Engineer: The target is the Norphogenetic protein of Enterobacterales, possibly a single domain of it: MQEKTFICIASGPSLNASDCRLATASGHPVIVVNSCISLAPDCDHLFAADCSWWDKYHSTLKTRAQCWTVSGRAHLRYGVNLFRPPDNDSFNSGQRAIQLAAHLGAERIILLGYDCSLANGTHWHGEHPDGLKNPDGESIRRWQSEFQRLASSLPSVSIINCSRRTSLTCFPRAAPEEVL

The starting design is a 72-residue minibinder: MAKIIRGGKSFDSVEEAKRRMKSLDDGDPEFFAIIPFKGKYHLVEIDPDNYLVETDLNKEEVKELVELLRKR

Folding the sequences together gives this model.
Amino acid sequence: MQEKTFICIASGPSLNASDCRLATASGHPVIVVNSCISLAPDCDHLFAADCSWWDKYHSTLKTRAQCWTVSGRAHLRYGVNLFRPPDNDSFNSGQRAIQLAAHLGAERIILLGYDCSLANGTHWHGEHPDGLKNPDGESIRRWQSEFQRLASSLPSVSIINCSRRTSLTCFPRAAPEEVL
Amino acid sequence: MAKIIRGGKSFDSVEEAKRRMKSLDDGDPEFFAIIPFKGKYHLVEIDPDNYLVETDLNKEEVKELVELLRKR
Repeated sequence: MQEKTFICIASGPSLNASDCRLATASGHPVIVVNSCISLAPDCDHLFAADCSWWDKYHSTLKTRAQCWTVSGRAHLRYGVNLFRPPDNDSFNSGQRAIQLAAHLGAERIILLGYDCSLANGTHWHGEHPDGLKNPDGESIRRWQSEFQRLASSLPSVSIINCSRRTSLTCFPRAAPEEVL
Repeated sequence: MAKIIRGGKSFDSVEEAKRRMKSLDDGDPEFFAIIPFKGKYHLVEIDPDNYLVETDLNKEEVKELVELLRKR
């Protein structure tokens, strides 16, 4: 019996062009987060939560993807589709993309590039305080808790983390080749 | 003519509305207003003359709320 599968691609350091090609060749709908669009230009959906991302990139963006945001301002300025999350959590774009996949009817979600590491030059959530200690361990624990809450809110959706390297422990792991 | 989009729900407290505001974007307060109206708090996102209102108010009530905002 065939589940409706979506693939969510985020910019974790383990993300590579080969896995992105496997995703776009799979026949499953592909959601890419933020600037990951450059590695998977043939995706079906592009999601960026923050208006500041759209302000910077919208004018040069060339894509056939349906574009989505949670930002009312981005929706009003650029005409991208508005996704209204059901919660007041401070989820980041990668977490919101999972919610978007479920909103679009996903029964199974495959994650690529969900390393959830501070090692890539791109932070998964908002600014951290200036001049204070590095929040590495605390950030990872916060992300684990956030992903667990997210999973609990989607009890009918199967989530599999196919990131080549990941700090997340709350989802079953598999190689992309095993499930795509 | 100003575009007014409404949806979602109102909030029981300013703190809840602020939490929602911070959940939707980088939370820049310059582009948001939290308006007390009819015993609830309503989150309004503003992009110059356009408004997105998170509220369960009806169409007429939202127009009243936006008029209150414009007088501030």

Where does it sit?

Analyst: Against the target's helical Gly72, Arg73, Leu76 and Arg77, and loop residues including Asp50, Ser71 and Arg84 through Asn88. Every structure and binding effect here is computed rather than measured.

Engineer: In the binder, what about phenylalanine 31 to asparagine, aspartate 47 to glutamate and tyrosine 51 to histidine?

Analyst: Predicted binding is far weaker, with no reliable pose. In the parent, the best design so far, loop residue Phe31 rests against the target's Arg73, while strand residue Asp47 pairs with its Arg77. Tyr51 only grazes target Leu76. No substitution can be blamed individually.

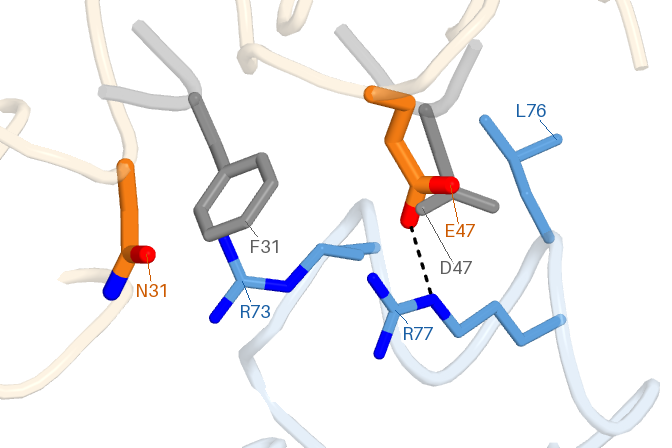
Phenylalanine 31 to asparagine and aspartate 47 to glutamate near Arg73, Leu76 and Arg77, with old side chains gray, new ones orange and target residues blue. Here and below, any dashes link polar atoms that lie close in one sampled model; a bond that most other predictions lack is treated as absent in the text.

Engineer: Tyrosine 51 to aspartate, with glutamate 54 to lysine?

Analyst: Much weaker predicted binding, and no dependable pose. Both lie on the fourth strand, where Glu54 forms a salt bridge with the target's Arg84. Lysine could turn that attraction into repulsion.

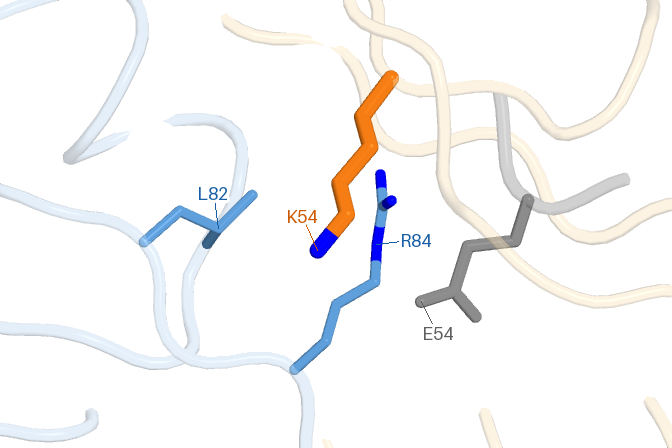
Glutamate 54 to lysine, overlaid on the parent's pose near target Leu82 and Arg84.

Engineer: Leucine 24 to methionine and aspartate 25 to glutamine?

Analyst: Predicted binding weakens sharply, leaving the placement uncertain. In this binder loop, Leu24 touches the target's Pro85. Asp25 hydrogen-bonds to the target's Ser71 and Cys51 backbone and pairs with Arg73, a salt bridge that neutral glutamine cannot make.

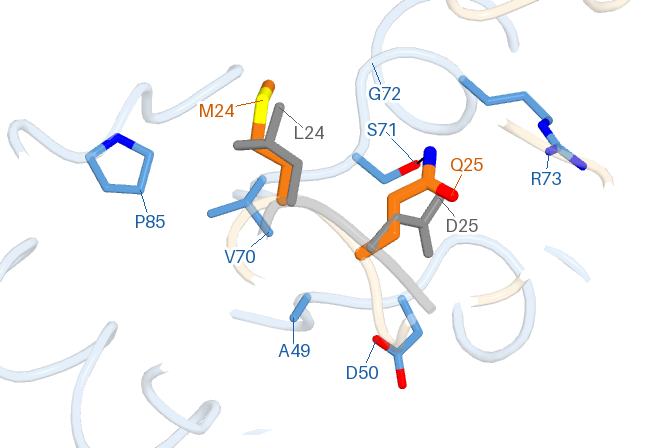
Leucine 24 to methionine and aspartate 25 to glutamine near target Ser71, Arg73 and Pro85.

Engineer: Aspartate 26 to tyrosine, plus asparagine 50 to serine?

Analyst: This design has far weaker predicted binding and no trustworthy pose. Asp26 only brushes the target's Asp50 and Ser52, while the binder's Asn50 lies against target Leu76. Tyrosine might crowd the loop, or serine might leave a gap.

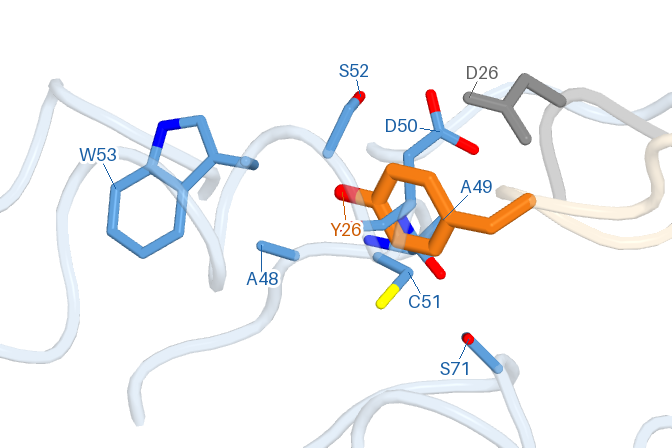
Aspartate 26 to tyrosine, overlaid on the parent's pose near target Asp50 and Ser52.

Engineer: Aspartate 26 to proline, glutamate 45 to aspartate and isoleucine 46 to aspartate?

Analyst: Predicted binding is much weaker, without a settled pose. From the third strand, Glu45 reaches the backbone of the target's Gly72 and Arg73, and pairs with Arg73's charge. Aspartate may fall short, though the proline or the charge replacing Ile46 could also disturb the fold.

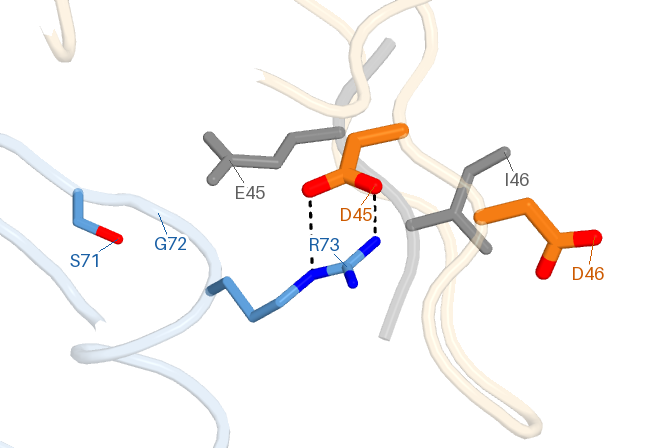
Glutamate 45 to aspartate and isoleucine 46 to aspartate near target Ser71, Gly72 and Arg73.

Engineer: Leucine 52 to alanine alone?

Analyst: Weaker predicted binding, and the pose is uncertain. On the fourth strand, Leu52 merely skims the target's Gly72, Leu76, Leu82 and Arg84, so its contacts offer little explanation.

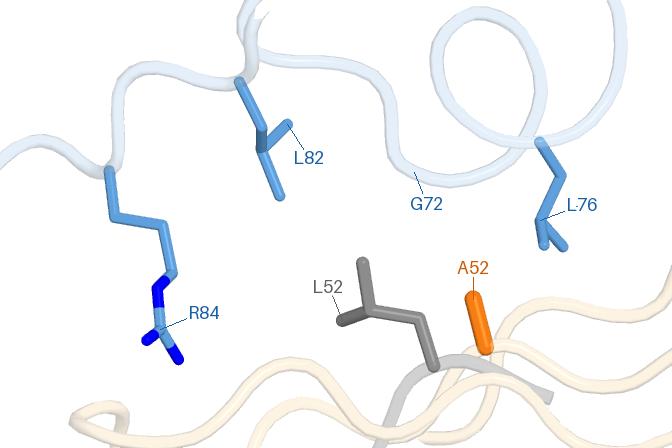
Leucine 52 to alanine near target Gly72, Leu76, Leu82 and Arg84.

Engineer: Phenylalanine 11 to threonine and phenylalanine 31 to arginine?

Analyst: Predicted binding becomes far weaker, and no convincing pose emerges. Phe11 hardly reaches the target's Asn88. Arginine replacing Phe31 would put a positive charge beside the target's Arg73, a plausible source of repulsion.

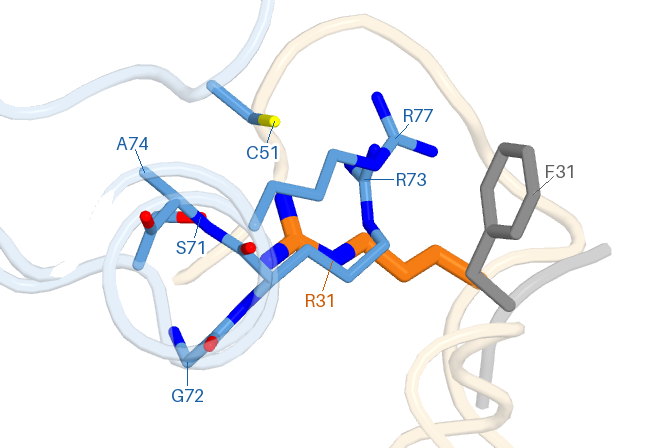
Phenylalanine 31 to arginine, overlaid on the parent's pose near target Arg73 and Arg77.

Engineer: Phenylalanine 31 to tyrosine, aspartate 47 to glutamate and leucine 52 to alanine?

Analyst: Predicted binding is stronger, making this the parent. Tyr31 still rests on the target's Arg73, Glu47 keeps the contacts with Leu76 and Arg77, and Ala52 fits against Gly72. The binder's Lys3 and Ile5 now meet target Leu76, with Ile5 also touching His75. Since Ala52 alone was unfavorable, its effect apparently depends on the accompanying substitutions.

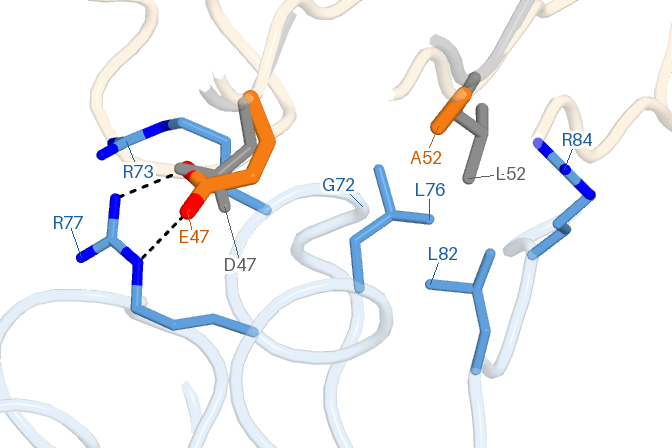
Aspartate 47 to glutamate and leucine 52 to alanine near target Gly72, Leu76 and Arg77.

Engineer: Tyrosine 31 to valine?

Analyst: Predicted binding is about the same, so Tyr31 stays. Valine also contacts the target's Arg73, suggesting a ring is optional. Elsewhere, the binder's Asp26 gains contact with target Asp50, while Asp25 loses its hydrogen bond to target Cys51.

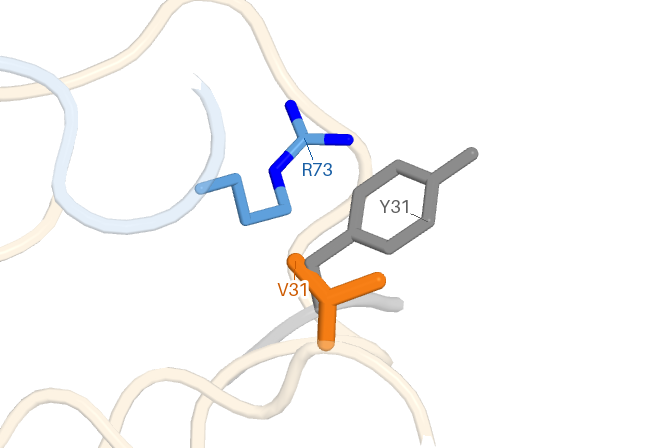
Tyrosine 31 to valine beside target Arg73.

Engineer: Isoleucine 5 to phenylalanine?

Analyst: Much weaker predicted binding follows, with no credible pose. Ile5, on the first strand, nestles against the target's His75 and Leu76. A rigid, larger ring may not fit there.

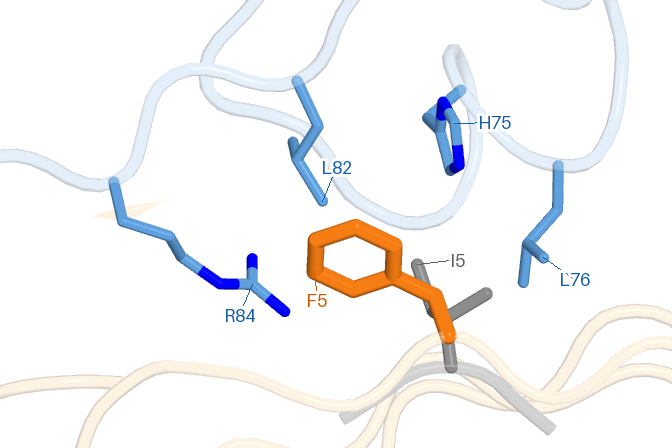
Isoleucine 5 to phenylalanine near target His75 and Leu76.

Engineer: Aspartate 28 to asparagine?

Analyst: Predicted binding strengthens, and this becomes the parent. Neither version of this loop residue steadily touches the target, so the effect is probably indirect. The binder's Glu47 gains contact with target Arg73, while Glu45 loses its salt bridge there and Ile5 leaves target Leu76.

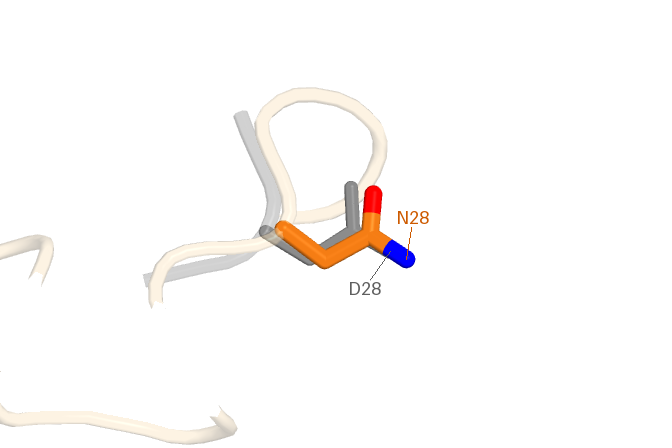
Aspartate 28 to asparagine, with no target residue close enough to draw.

Engineer: Arginine 20 to valine and aspartate 25 to tyrosine?

Analyst: Predicted binding is far weaker, and the placement unreliable. From the first helix, Arg20 hydrogen-bonds to the backbone of the target's Pro85 and Asp87, which valine's side chain cannot do. Tyrosine also removes Asp25's charge, so either could matter.

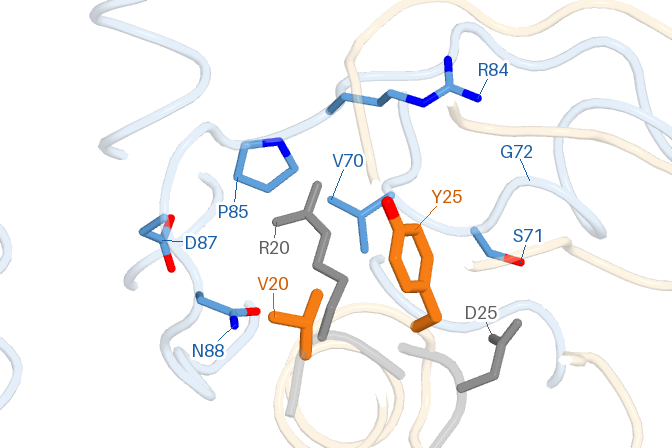
Arginine 20 to valine and aspartate 25 to tyrosine, overlaid on the parent's pose near target Ser71, Pro85 and Asp87.

Engineer: Arginine 19 to lysine, aspartate 25 to histidine and glutamate 47 to arginine?

Analyst: Predicted binding weakens greatly, with no clear pose. Arg19 touches the target's Asn88, Asp25 pairs with its Arg73, and Glu47 with both Arg73 and Arg77. Removing those acids and adding an arginine probably suits this positive patch poorly.

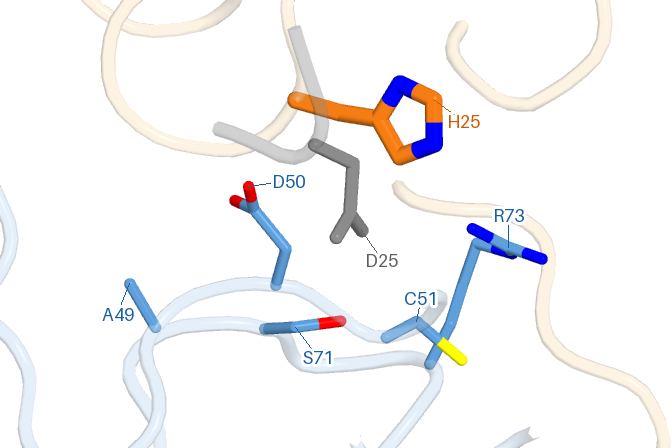
Aspartate 25 to histidine, overlaid on the parent's pose near target Cys51, Ser71 and Arg73.

Engineer: Asparagine 50 to leucine and glutamate 54 to asparagine?

Analyst: Here predicted binding is weaker. Leu50 meets the target's Gly72 and Arg73 instead of Leu76, and Asn54 makes a hydrogen bond to Arg84 in place of a salt bridge. The binder's Arg20 also loses its bond to target Pro85. New contacts from the binder's Ile5 and Lys9 apparently do not compensate.

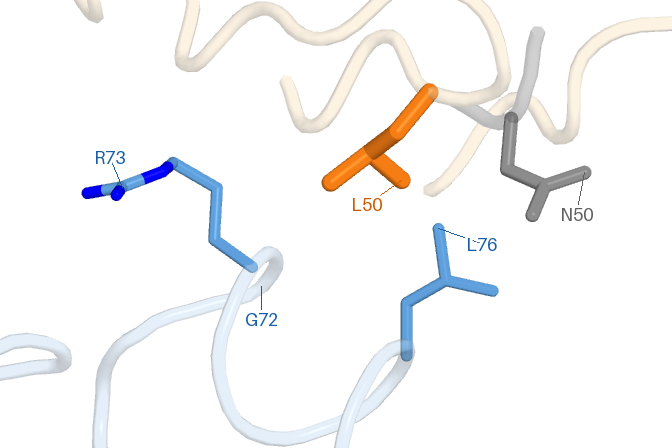
Asparagine 50 to leucine near target Gly72, Arg73 and Leu76.

Engineer: Lysine 3 to phenylalanine and tyrosine 31 to tryptophan?

Analyst: The pair gives far weaker predicted binding and no secure pose. Lys3 lies against the target's Leu76, and Tyr31 against its Arg73. Either bulkier replacement might crowd the target's helix.

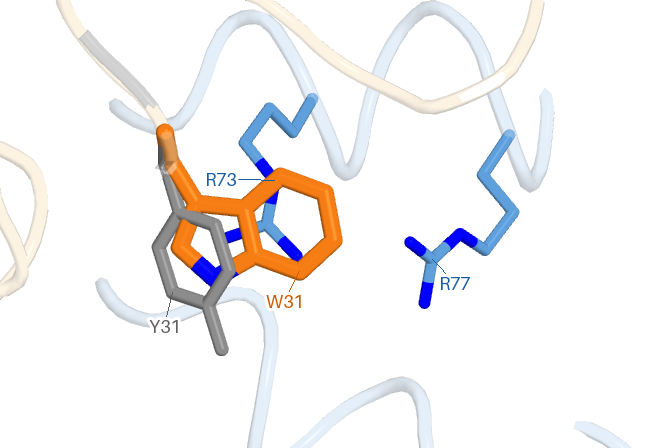
Tyrosine 31 to tryptophan, overlaid on the parent's pose near target Arg73 and Arg77.

Engineer: Lysine 9 to tyrosine?

Analyst: Predicted binding hardly changes, and the parent stands. Lys9, in a loop, has no lasting target contact. Tyrosine reaches the target's Pro86, but although rings often stack well on proline, this contact seems to add little.

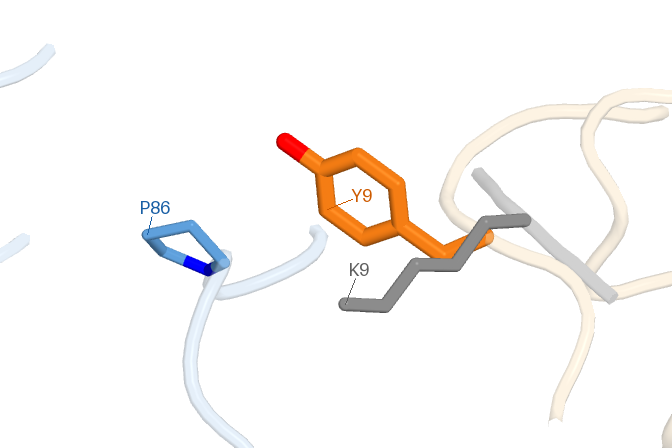
Lysine 9 to tyrosine beside target Pro86.

Engineer: Glutamate 16 to isoleucine and proline 48 to aspartate?

Analyst: Stronger predicted binding makes this the parent. In the first helix, Glu16's backbone hydrogen bond to the target's Asn88 gives way to a faint touch from Ile16. Loop position 48 has no steady target contact either way, and Glu45 and Glu47 each lose some contact with target Arg73. The contacts do not explain the gain.

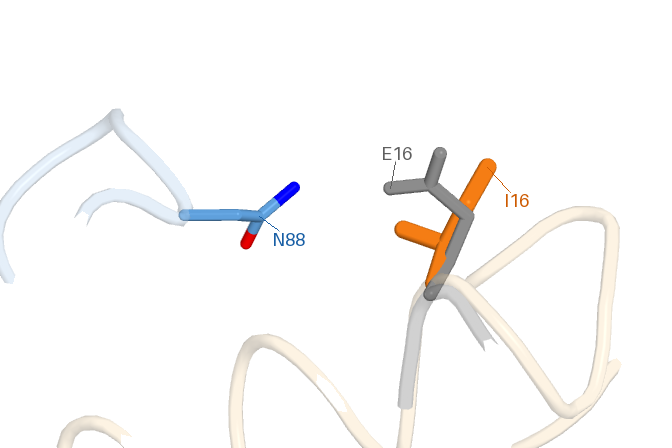
Glutamate 16 to isoleucine beside target Asn88.

Engineer: Aspartate 25 to tryptophan?

Analyst: Predicted binding is much weaker. The pose shifts, and Trp25 keeps none of the aspartate's bonds to the target's Cys51, Ser71 and Arg73. The binder's Lys3 also leaves target Leu76. This single substitution suggests that a small acid suits the spot, despite the target's nearby Asp50.

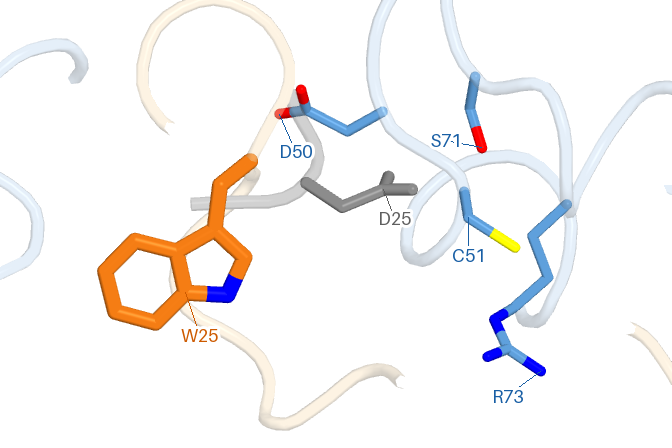
Aspartate 25 to tryptophan near target Asp50, Cys51, Ser71 and Arg73.

Engineer: Which design is best overall?

Analyst: The one carrying Ile16, Asn28, Tyr31, Glu47, Asp48 and Ala52, with a confidently modelled interface and far stronger predicted binding than the start: MAKIIRGGKSFDSVEIAKRRMKSLDDGNPEYFAIIPFKGKYHLVEIEDDNYAVETDLNKEEVKELVELLRKR

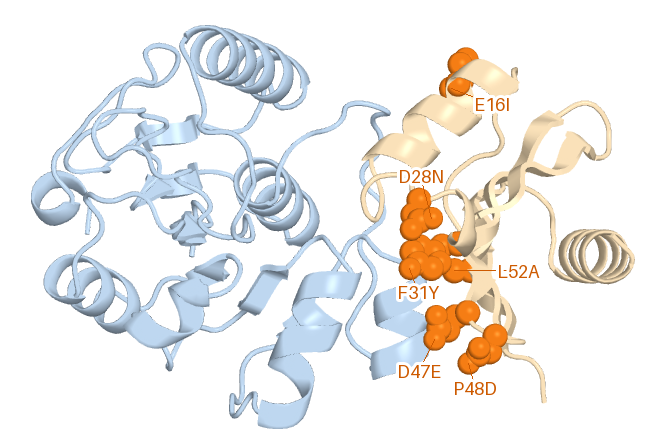
The final complex, with the target pale blue, the binder pale orange and side chains that differ from the start as orange spheres.

Engineer: What does this target want from a binder?

Analyst: The predictions favor acids facing its arginines: Asp25 at the target's Arg73, also bonding to Ser71 and Cys51, and Glu47 between Arg73 and Arg77. Glu45 meets the backbone of target Gly72, and Glu54 lies against Arg84. Arg20 supplies hydrogen bonds to the target's Pro85 and Asp87 backbone.

Around these, they favor modest packing against the target's helix: Lys3 and Asn50 on Leu76, Ile5 on His75, tyrosine or valine at 31 on Arg73, and Ala52 on Gly72, the last only alongside Tyr31 and Glu47.

They argue against large rings at binder positions 5 and 25. Losing Asp25's charge or placing positive charges at 31, 47 or 54 also looks unfavorable, though that evidence comes mostly from combined substitutions.